Fitting an antibody Fv to an MSS4 homolog

How can an antibody grip a surface made largely of loops, where charged and oily side chains lie close together? Covering nonpolar groups is generally favorable, but a charge stripped of water needs a partner in return. The target posing this problem is the guanine nucleotide exchange factor MSS4 homolog from Gamasina mites, possibly just one domain of it.

Target sequence: MSTEIVRDGKNKFQIQCPHCSSRILCEQTGAYLKQEMQVPKPDCVEETFETLEEFWKVESLMTFENIGMTKPSPSGVRYLTCCDCERGPLGIFDSPNDTAFVAIARVKNEPDSK

Starting Fv: VH: EVQLVESGGGLVKPGGSLKLSCTASGFEFSYNAMSWVRQTPEKRLEWVAFIKAKTQKKYYPDTVKGRFTISRDNAENTLYLQMSSLKSEDTAIYYCARATILGILYWGLGTTLTVSS VL: DIQMTQSPSSLSASLGGRVTITCKASQDIYNYLAWYQHKPGKGPRLLIHYSSKLLPGIPSRFSGSGSGRDYSFSISNLEPEDVATYYCLQAYEGYSFGAGTKLELK

This is the structural model for those sequences.
Amino acid sequence: MSTEIVRDGKNKFQIQCPHCSSRILCEQTGAYLKQEMQVPKPDCVEETFETLEEFWKVESLMTFENIGMTKPSPSGVRYLTCCDCERGPLGIFDSPNDTAFVAIARVKNEPDSK
Amino acid sequence: EVQLVESGGGLVKPGGSLKLSCTASGFEFSYNAMSWVRQTPEKRLEWVAFIKAKTQKKYYPDTVKGRFTISRDNAENTLYLQMSSLKSEDTAIYYCARATILGILYWGLGTTLTVSS
Amino acid sequence: DIQMTQSPSSLSASLGGRVTITCKASQDIYNYLAWYQHKPGKGPRLLIHYSSKLLPGIPSRFSGSGSGRDYSFSISNLEPEDVATYYCLQAYEGYSFGAGTKLELK
């Protein structure tokens, strides 16, 4: 349980890009979700995946302050990126349901100066 | 409570220059990509500039590229559009806008530019 | 560039009636389509994003649908405040607007 970063089932703190600190989500806008999903590994020449287990679920892309997205793969899958610095993948986008899953392992979940 | 207030519009002769400003409040301006969109006298909407929040990378359509420059002052919550080599086709109401992956979330009130001799 | 063909250019309808506006994209836009209401003297107002999702506070008599290249916007139970010009916007690759539809009451 990530009680240090979760309050009332949502992100306790704003969520920021780990590379440029651009704000991805305001506090209390993403729902904590523990669910296994395959996410592409960052900085790999060929597309390879890892299993991640913790996400901020966001049910409308309009909730994001600063999010970007890959073009659809041949299979139609899209991945989240930072709109500002364009780095990622930060998570997964489920196009049929307009639902985004921000990987907790791929973002800043709390202020730097604790 | 979100407010985007444009200013600096007016009457300019062809070939002239003008700088538009937009002050923002009610949201964290420095974390948000911004855009300028214009409405022509024929009531068409046309995107004219886009700027990212932190990297401040800028994008323009071919119709204005090289003539218009978008910029921002994140400390003053202010967006700018510097326009030069103005043509009659640039006559429009110019809107300051908060841009997102899904389109424009908030629009300002607009400021009018008229380019005529 | 993605071209958006919006029709009709104008509509006239009675109070309490229903109208439908369409936009067709020159390529697939994967539901990255928004609908705006624009009244003179104000900035446009976002009504619907992602083809069919109403923003909070927008009455349910507004609706949107479609996929691929073909999208529709409807207003049911028309009210006097619905007199406006309506625009679609694709946000899949850059921004492109439809030409607009002016709605008037009979």

All structures and effects on binding here are a model's predictions, not measurements. Numbering is sequential along each chain. Antibody residues are marked VH or VL, and unmarked residues belong to the target. Each mutant is compared with the parent, the best design so far.

What does VH N32H do in CDR-H1? Predicted binding is unchanged. VH Asn32 only grazes Glu65, whereas histidine packs against it and forms a hydrogen bond. That bond may merely replace one to water, and the mutation is not kept.

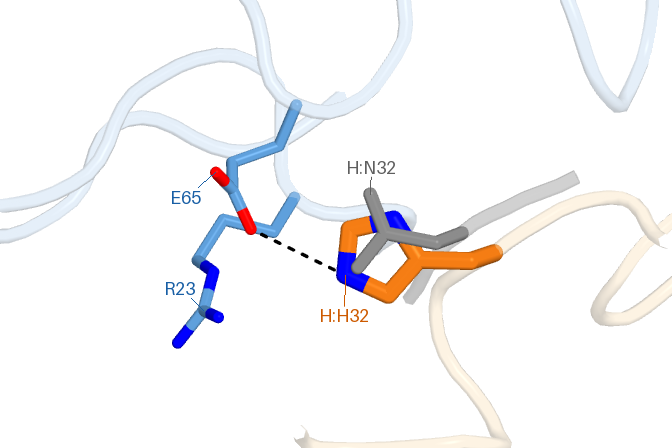
VH N32H near Arg23 and Glu65, with the old side chain gray, the new one orange and target residues blue. Only one of the repeated predictions is pictured each time, with dashes for its possible hydrogen bonds; the text follows the consensus of the predictions, so the two can differ.

How does VH A33I fare in the same loop? It is expected to enhance affinity, and this mutant becomes the parent. VH Ala33 has no steady target contact, but isoleucine reaches Cys83. Although VH Lys52 stops packing on Cys83 and VH Lys54 leaves Ser21, the larger nonpolar group probably covers the cysteine more effectively.

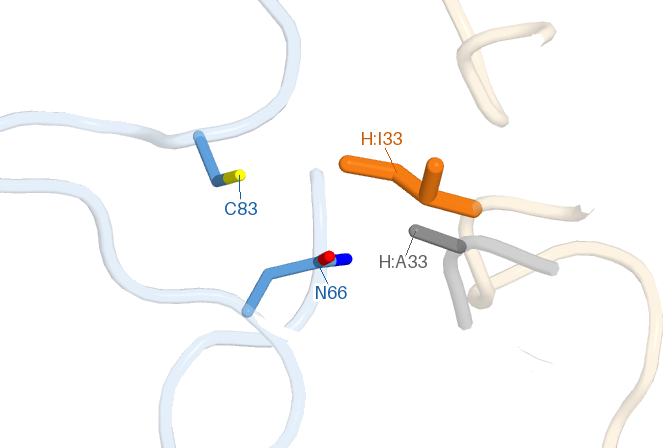
VH A33I with Asn66 and Cys83.

What follows from pairing VL Y50W and VL K53T in CDR-L2? The mutant is level with the parent by the score. VL Tyr50 rests on Phe93 and Asp98, while tryptophan spreads over Leu61, Met69, Arg78 and Phe93. Threonine gives up the salt bridge from VL Lys53 to Asp98, and VL Glu93 loses its bridge to Lys71. Gains and losses may cancel, and neither mutation is kept.

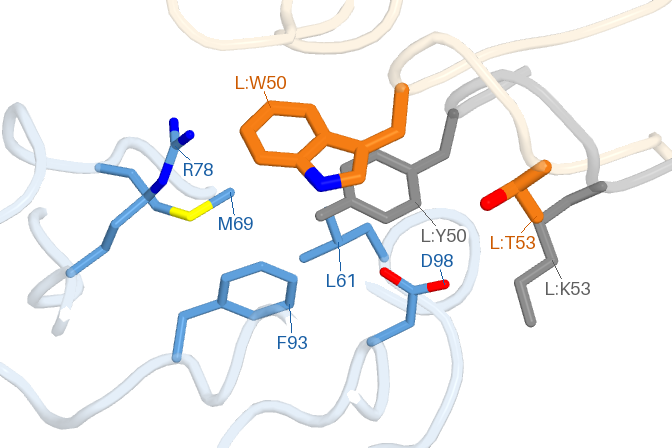
VL Y50W and VL K53T with Leu61, Met69, Arg78, Phe93 and Asp98.

What happens with VH K54A in CDR-H2? Computed affinity holds steady, so the lysine stays. VH Lys54 packs on Ser22 and Asp84, and alanine on Cys20 and Ser22. Both hydrogen-bond to Asp84 through their backbone, which needs no long side chain.

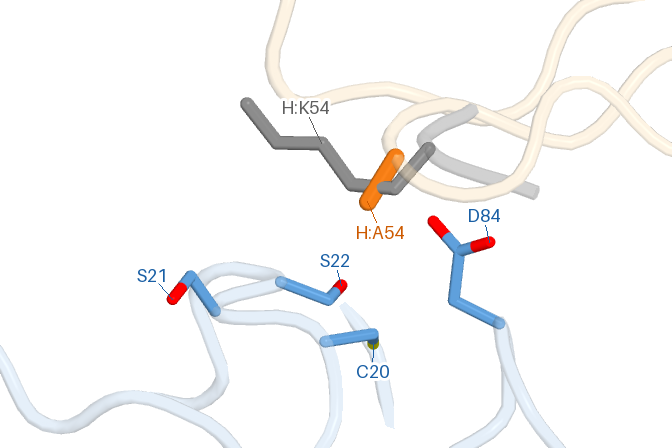
VH K54A with Cys20, Ser22 and Asp84.

What about VH E28L together with VL Y50K? The pair is computed to be neutral and is set aside. In CDR-H1, leucine forfeits the salt bridge from VH Glu28 to Arg23. The new VL lysine trades packing on Phe93 and Asp98 for a bridge to Asp98, and VH Arg98 gains a hydrogen bond to the Glu65 backbone. These exchanges may balance out.

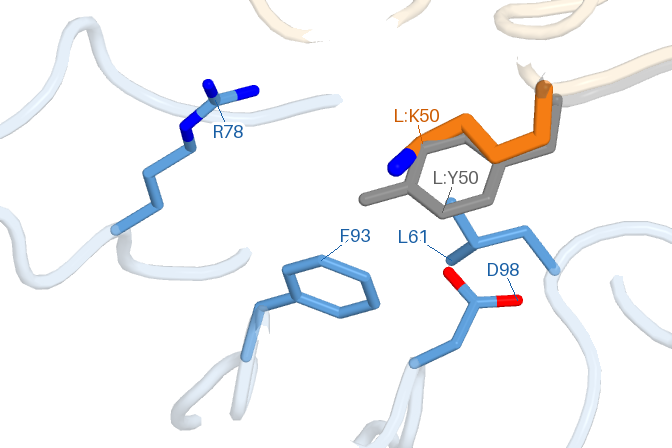
VL Y50K with Leu61, Arg78, Phe93 and Asp98.

How does VL S51T in CDR-L2 affect binding? No change is predicted, and the parent stands. Neither serine nor threonine holds a steady target contact, so the added methyl group apparently has nothing to cover.

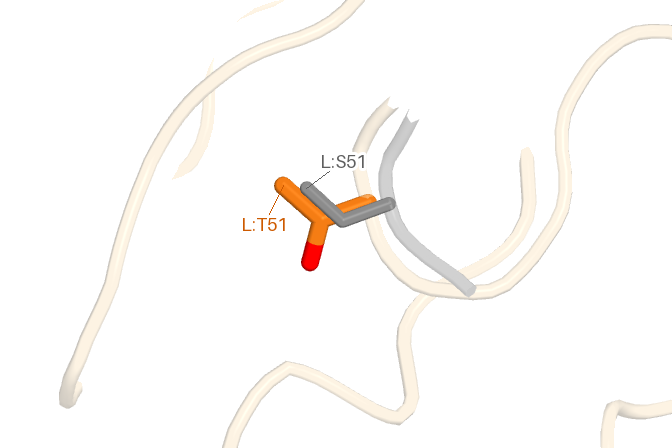
VL S51T, with no target residue close enough to draw.

What is the effect of VL Y32D in CDR-L1? Predicted binding is improved, and aspartate is carried forward. VL Tyr32 packs on Arg78 and hydrogen-bonds to it, while aspartate forms a salt bridge. A carboxylate complements the positive guanidinium group, plausibly better than a neutral hydroxyl does. VL Lys53 also gains packing on Asp98, and VL Leu55 on Met62, which may contribute.

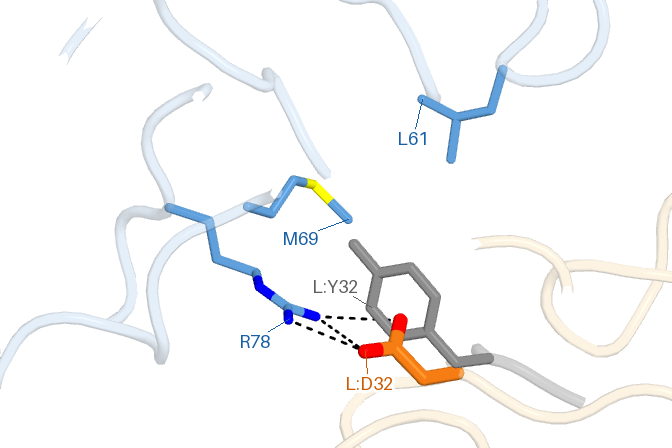
VL Y32D with Leu61, Met69 and Arg78.

Where does VH K54E, combined with VL L55V in CDR-L2, leave the design? Expected affinity is about the same, and neither mutation is adopted. Glutamate keeps the lysine's packing on Ser22 and Asp84 and its backbone bond, and adds Cys20. Valine touches Met62 as leucine does. Tolerance of a reversed charge suggests that VH position 54 contributes little electrostatically.

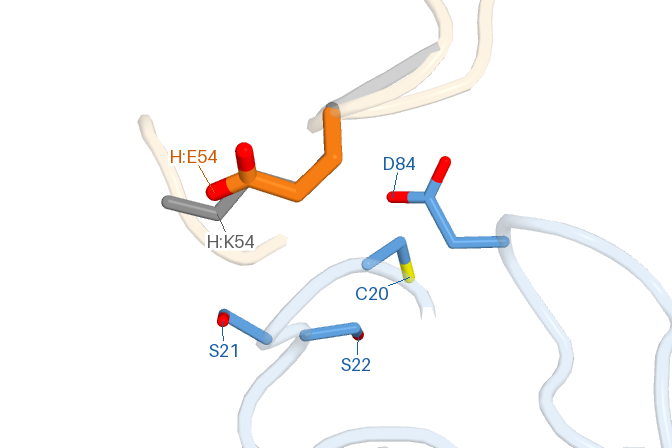
VH K54E with Cys20, Ser22 and Asp84.

And VH K54L, which puts a hydrocarbon there? It ties with the parent by the score and is dropped. Leucine reproduces the lysine's packing on Ser22 and Asp84 and the backbone bond to Asp84. That bond, shared by every variant here, seems more important than the side chain.

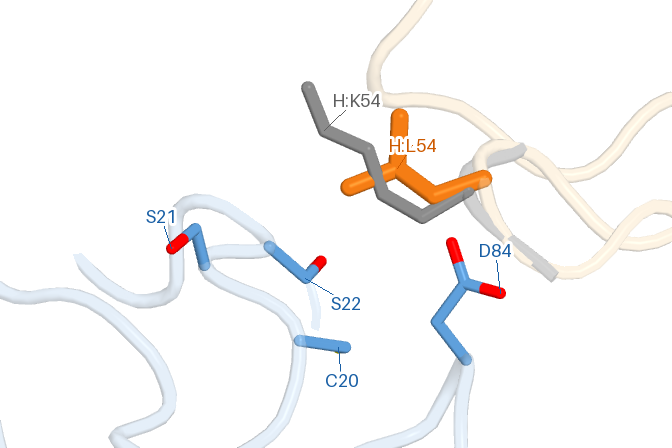
VH K54L with Cys20, Ser22 and Asp84.

What comes of VL L55I? Predicted binding does not shift, so leucine remains. Both isomers pack on Met62, whose flexible side chain can probably adapt to either branching pattern.

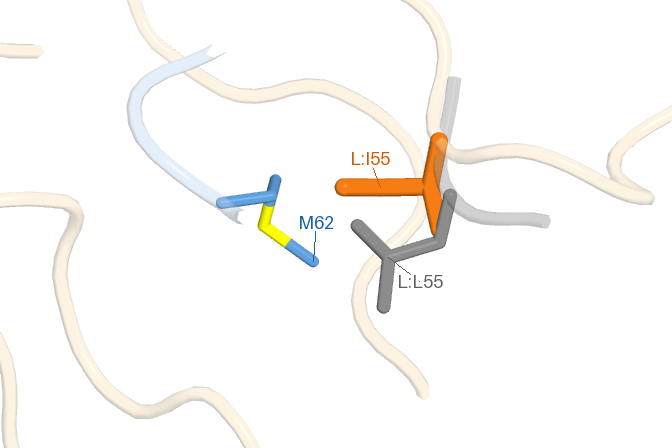
VL L55I beside Met62.

How does VL K53N compare? It is computed to make no real difference, and the lysine is retained. VL Lys53 packs on Asp98 and forms a salt bridge with it, whereas asparagine scarcely reaches it. This ion pair appears dispensable, perhaps because water competes well for both charges.

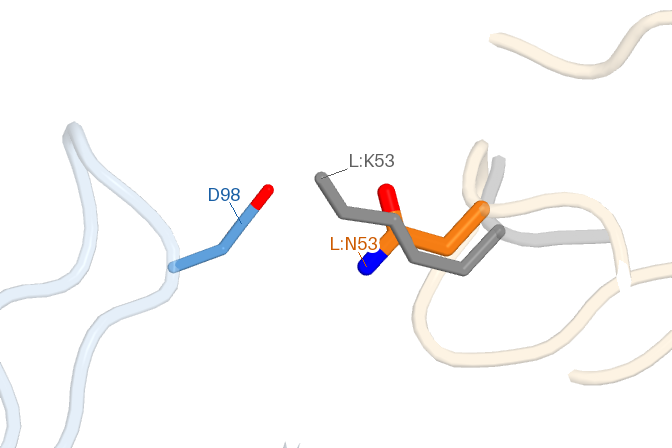
VL K53N beside Asp98.

What results from VH L102G in CDR-H3 together with VL D32Y? The combination is expected to reduce affinity and is rejected. VH Leu102 covers Leu61 and Met62, but glycine only brushes Met62. The restored tyrosine replaces the Arg78 salt bridge with a hydrogen bond and packing on Met69 and Arg78. VL Leu55 and VL Tyr92 also lose their packing, despite new contacts from VH Thr100 and VL Lys53. The reversion undoes an earlier gain, and glycine may add to the cost by uncovering nonpolar surface, but its share is not isolated.

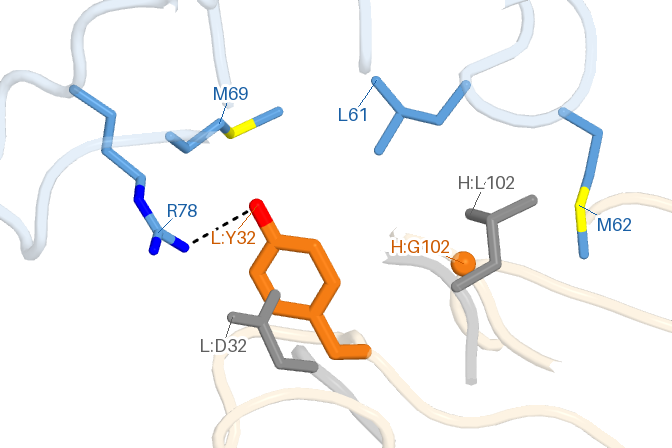
VL D32Y and VH L102G with Leu61, Met62, Met69 and Arg78.

What does VH L105I do in CDR-H3? Modelled affinity stays much as it is, and so does the parent. VH Leu105 makes only glancing contact with Met62, while isoleucine packs on it. With other side chains already on this methionine, further coverage may add little.

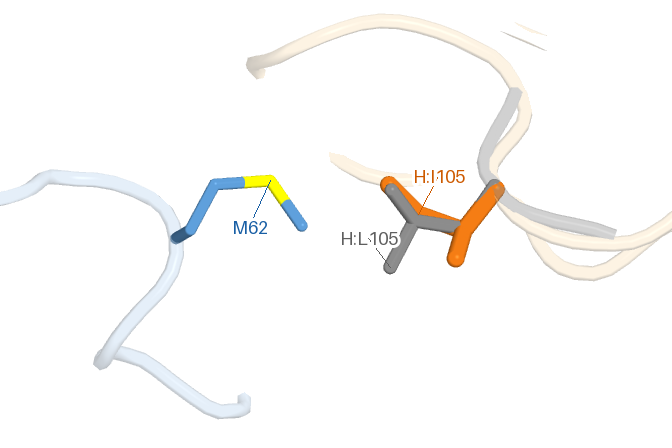
VH L105I beside Met62.

How does the bulkier VL L55W fare? Predicted binding is unchanged, and tryptophan is not taken up. Like leucine, it packs only on Met62, so the larger ring seems to find no additional partner.

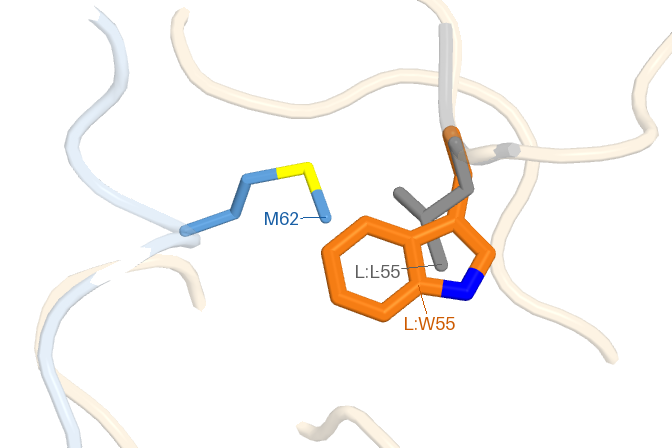
VL L55W beside Met62.

What happens when VH L102V accompanies VL L55V? This mutant is superior by the score and becomes the parent. Each valine keeps the leucine's partners: Leu61 and Met62 for VH Val102, and Met62 for VL Val55. The contacts therefore do not explain the gain, though shorter, less flexible side chains might fit more snugly. The earlier neutral mutant containing VL L55V hints at a role for VH Val102, but neither valine is tested alone.

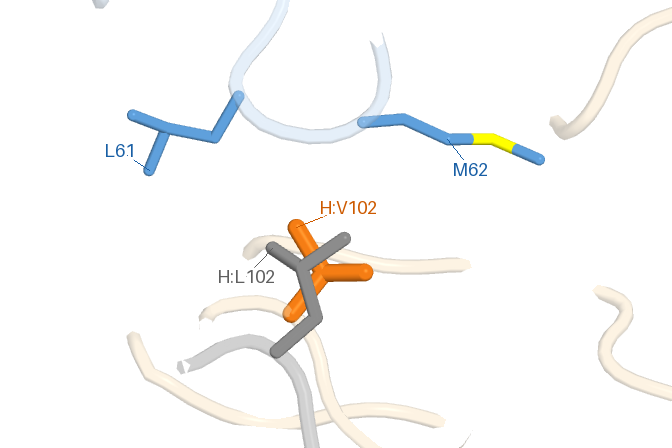
VH L102V with Leu61 and Met62.

What is the effect of VH Q56E in CDR-H2? It is computed to be neither favorable nor unfavorable, and is not kept. Neither glutamine nor glutamate makes steady contact with the target. The distant VL Lys53 regains its bridge to Asp98, again with little apparent consequence.

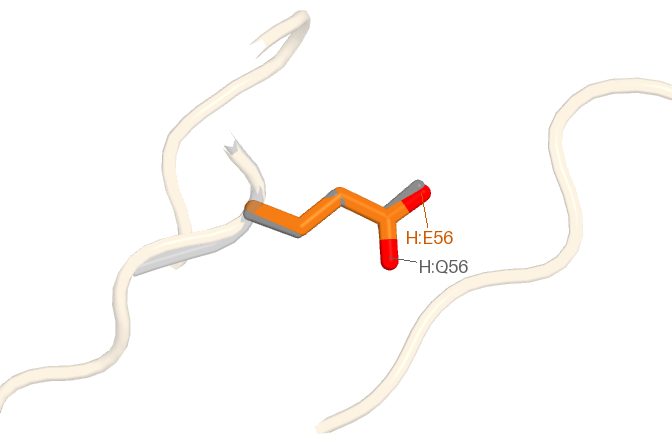
VH Q56E, with no target residue near enough to draw.

The best design overall carries VH A33I, VH L102V, VL Y32D and VL L55V. It is far superior to the start by the score, and its interface is predicted with confidence.

Final Fv: VH: EVQLVESGGGLVKPGGSLKLSCTASGFEFSYNIMSWVRQTPEKRLEWVAFIKAKTQKKYYPDTVKGRFTISRDNAENTLYLQMSSLKSEDTAIYYCARATIVGILYWGLGTTLTVSS VL: DIQMTQSPSSLSASLGGRVTITCKASQDIYNDLAWYQHKPGKGPRLLIHYSSKLVPGIPSRFSGSGSGRDYSFSISNLEPEDVATYYCLQAYEGYSFGAGTKLELK

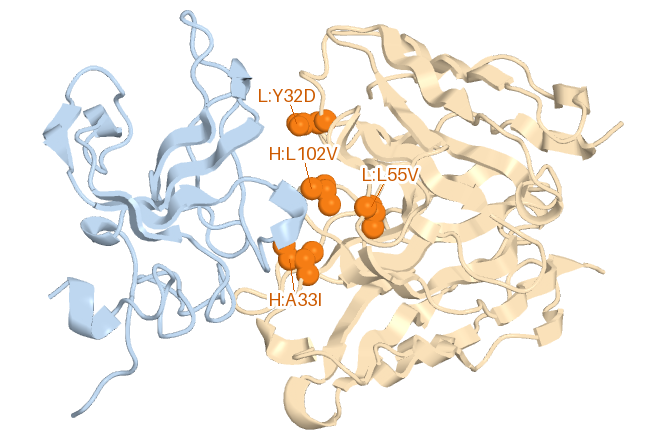
The whole final complex, with the target pale blue, the binder pale orange and side chains that differ from the start as orange spheres.

What, then, does this target want? The predictions favor a branched nonpolar side chain at VH position 33 to cover Cys83, and a carboxylate at VL position 32 to meet Arg78. Over Leu61 and Met62 they favor compact hydrophobic groups, with the best result from valines at VH position 102 and VL position 55 together.

The modelled interface also rests on contacts whose side chains are never varied. VH Ile101 covers Ile67, Gly68 and Met69. VH Thr55 and the CDR-H2 backbone hydrogen-bond to Asp84, while VH Lys52 and VH Tyr59 engage Glu86. VH Arg98 pairs with Glu65, and VL Glu93 with Lys71. These are sensible to preserve, though their individual worth is unknown.

VH position 54 accepts varied side chains, and the bridge from VL position 53 to Asp98 appears optional. Extra bulk beside Met62 and changes at positions without target contact bring no predicted gain. The predictions argue against giving up the acid facing Arg78 and, less certainly, against leaving Leu61 and Met62 without a side chain from VH position 102.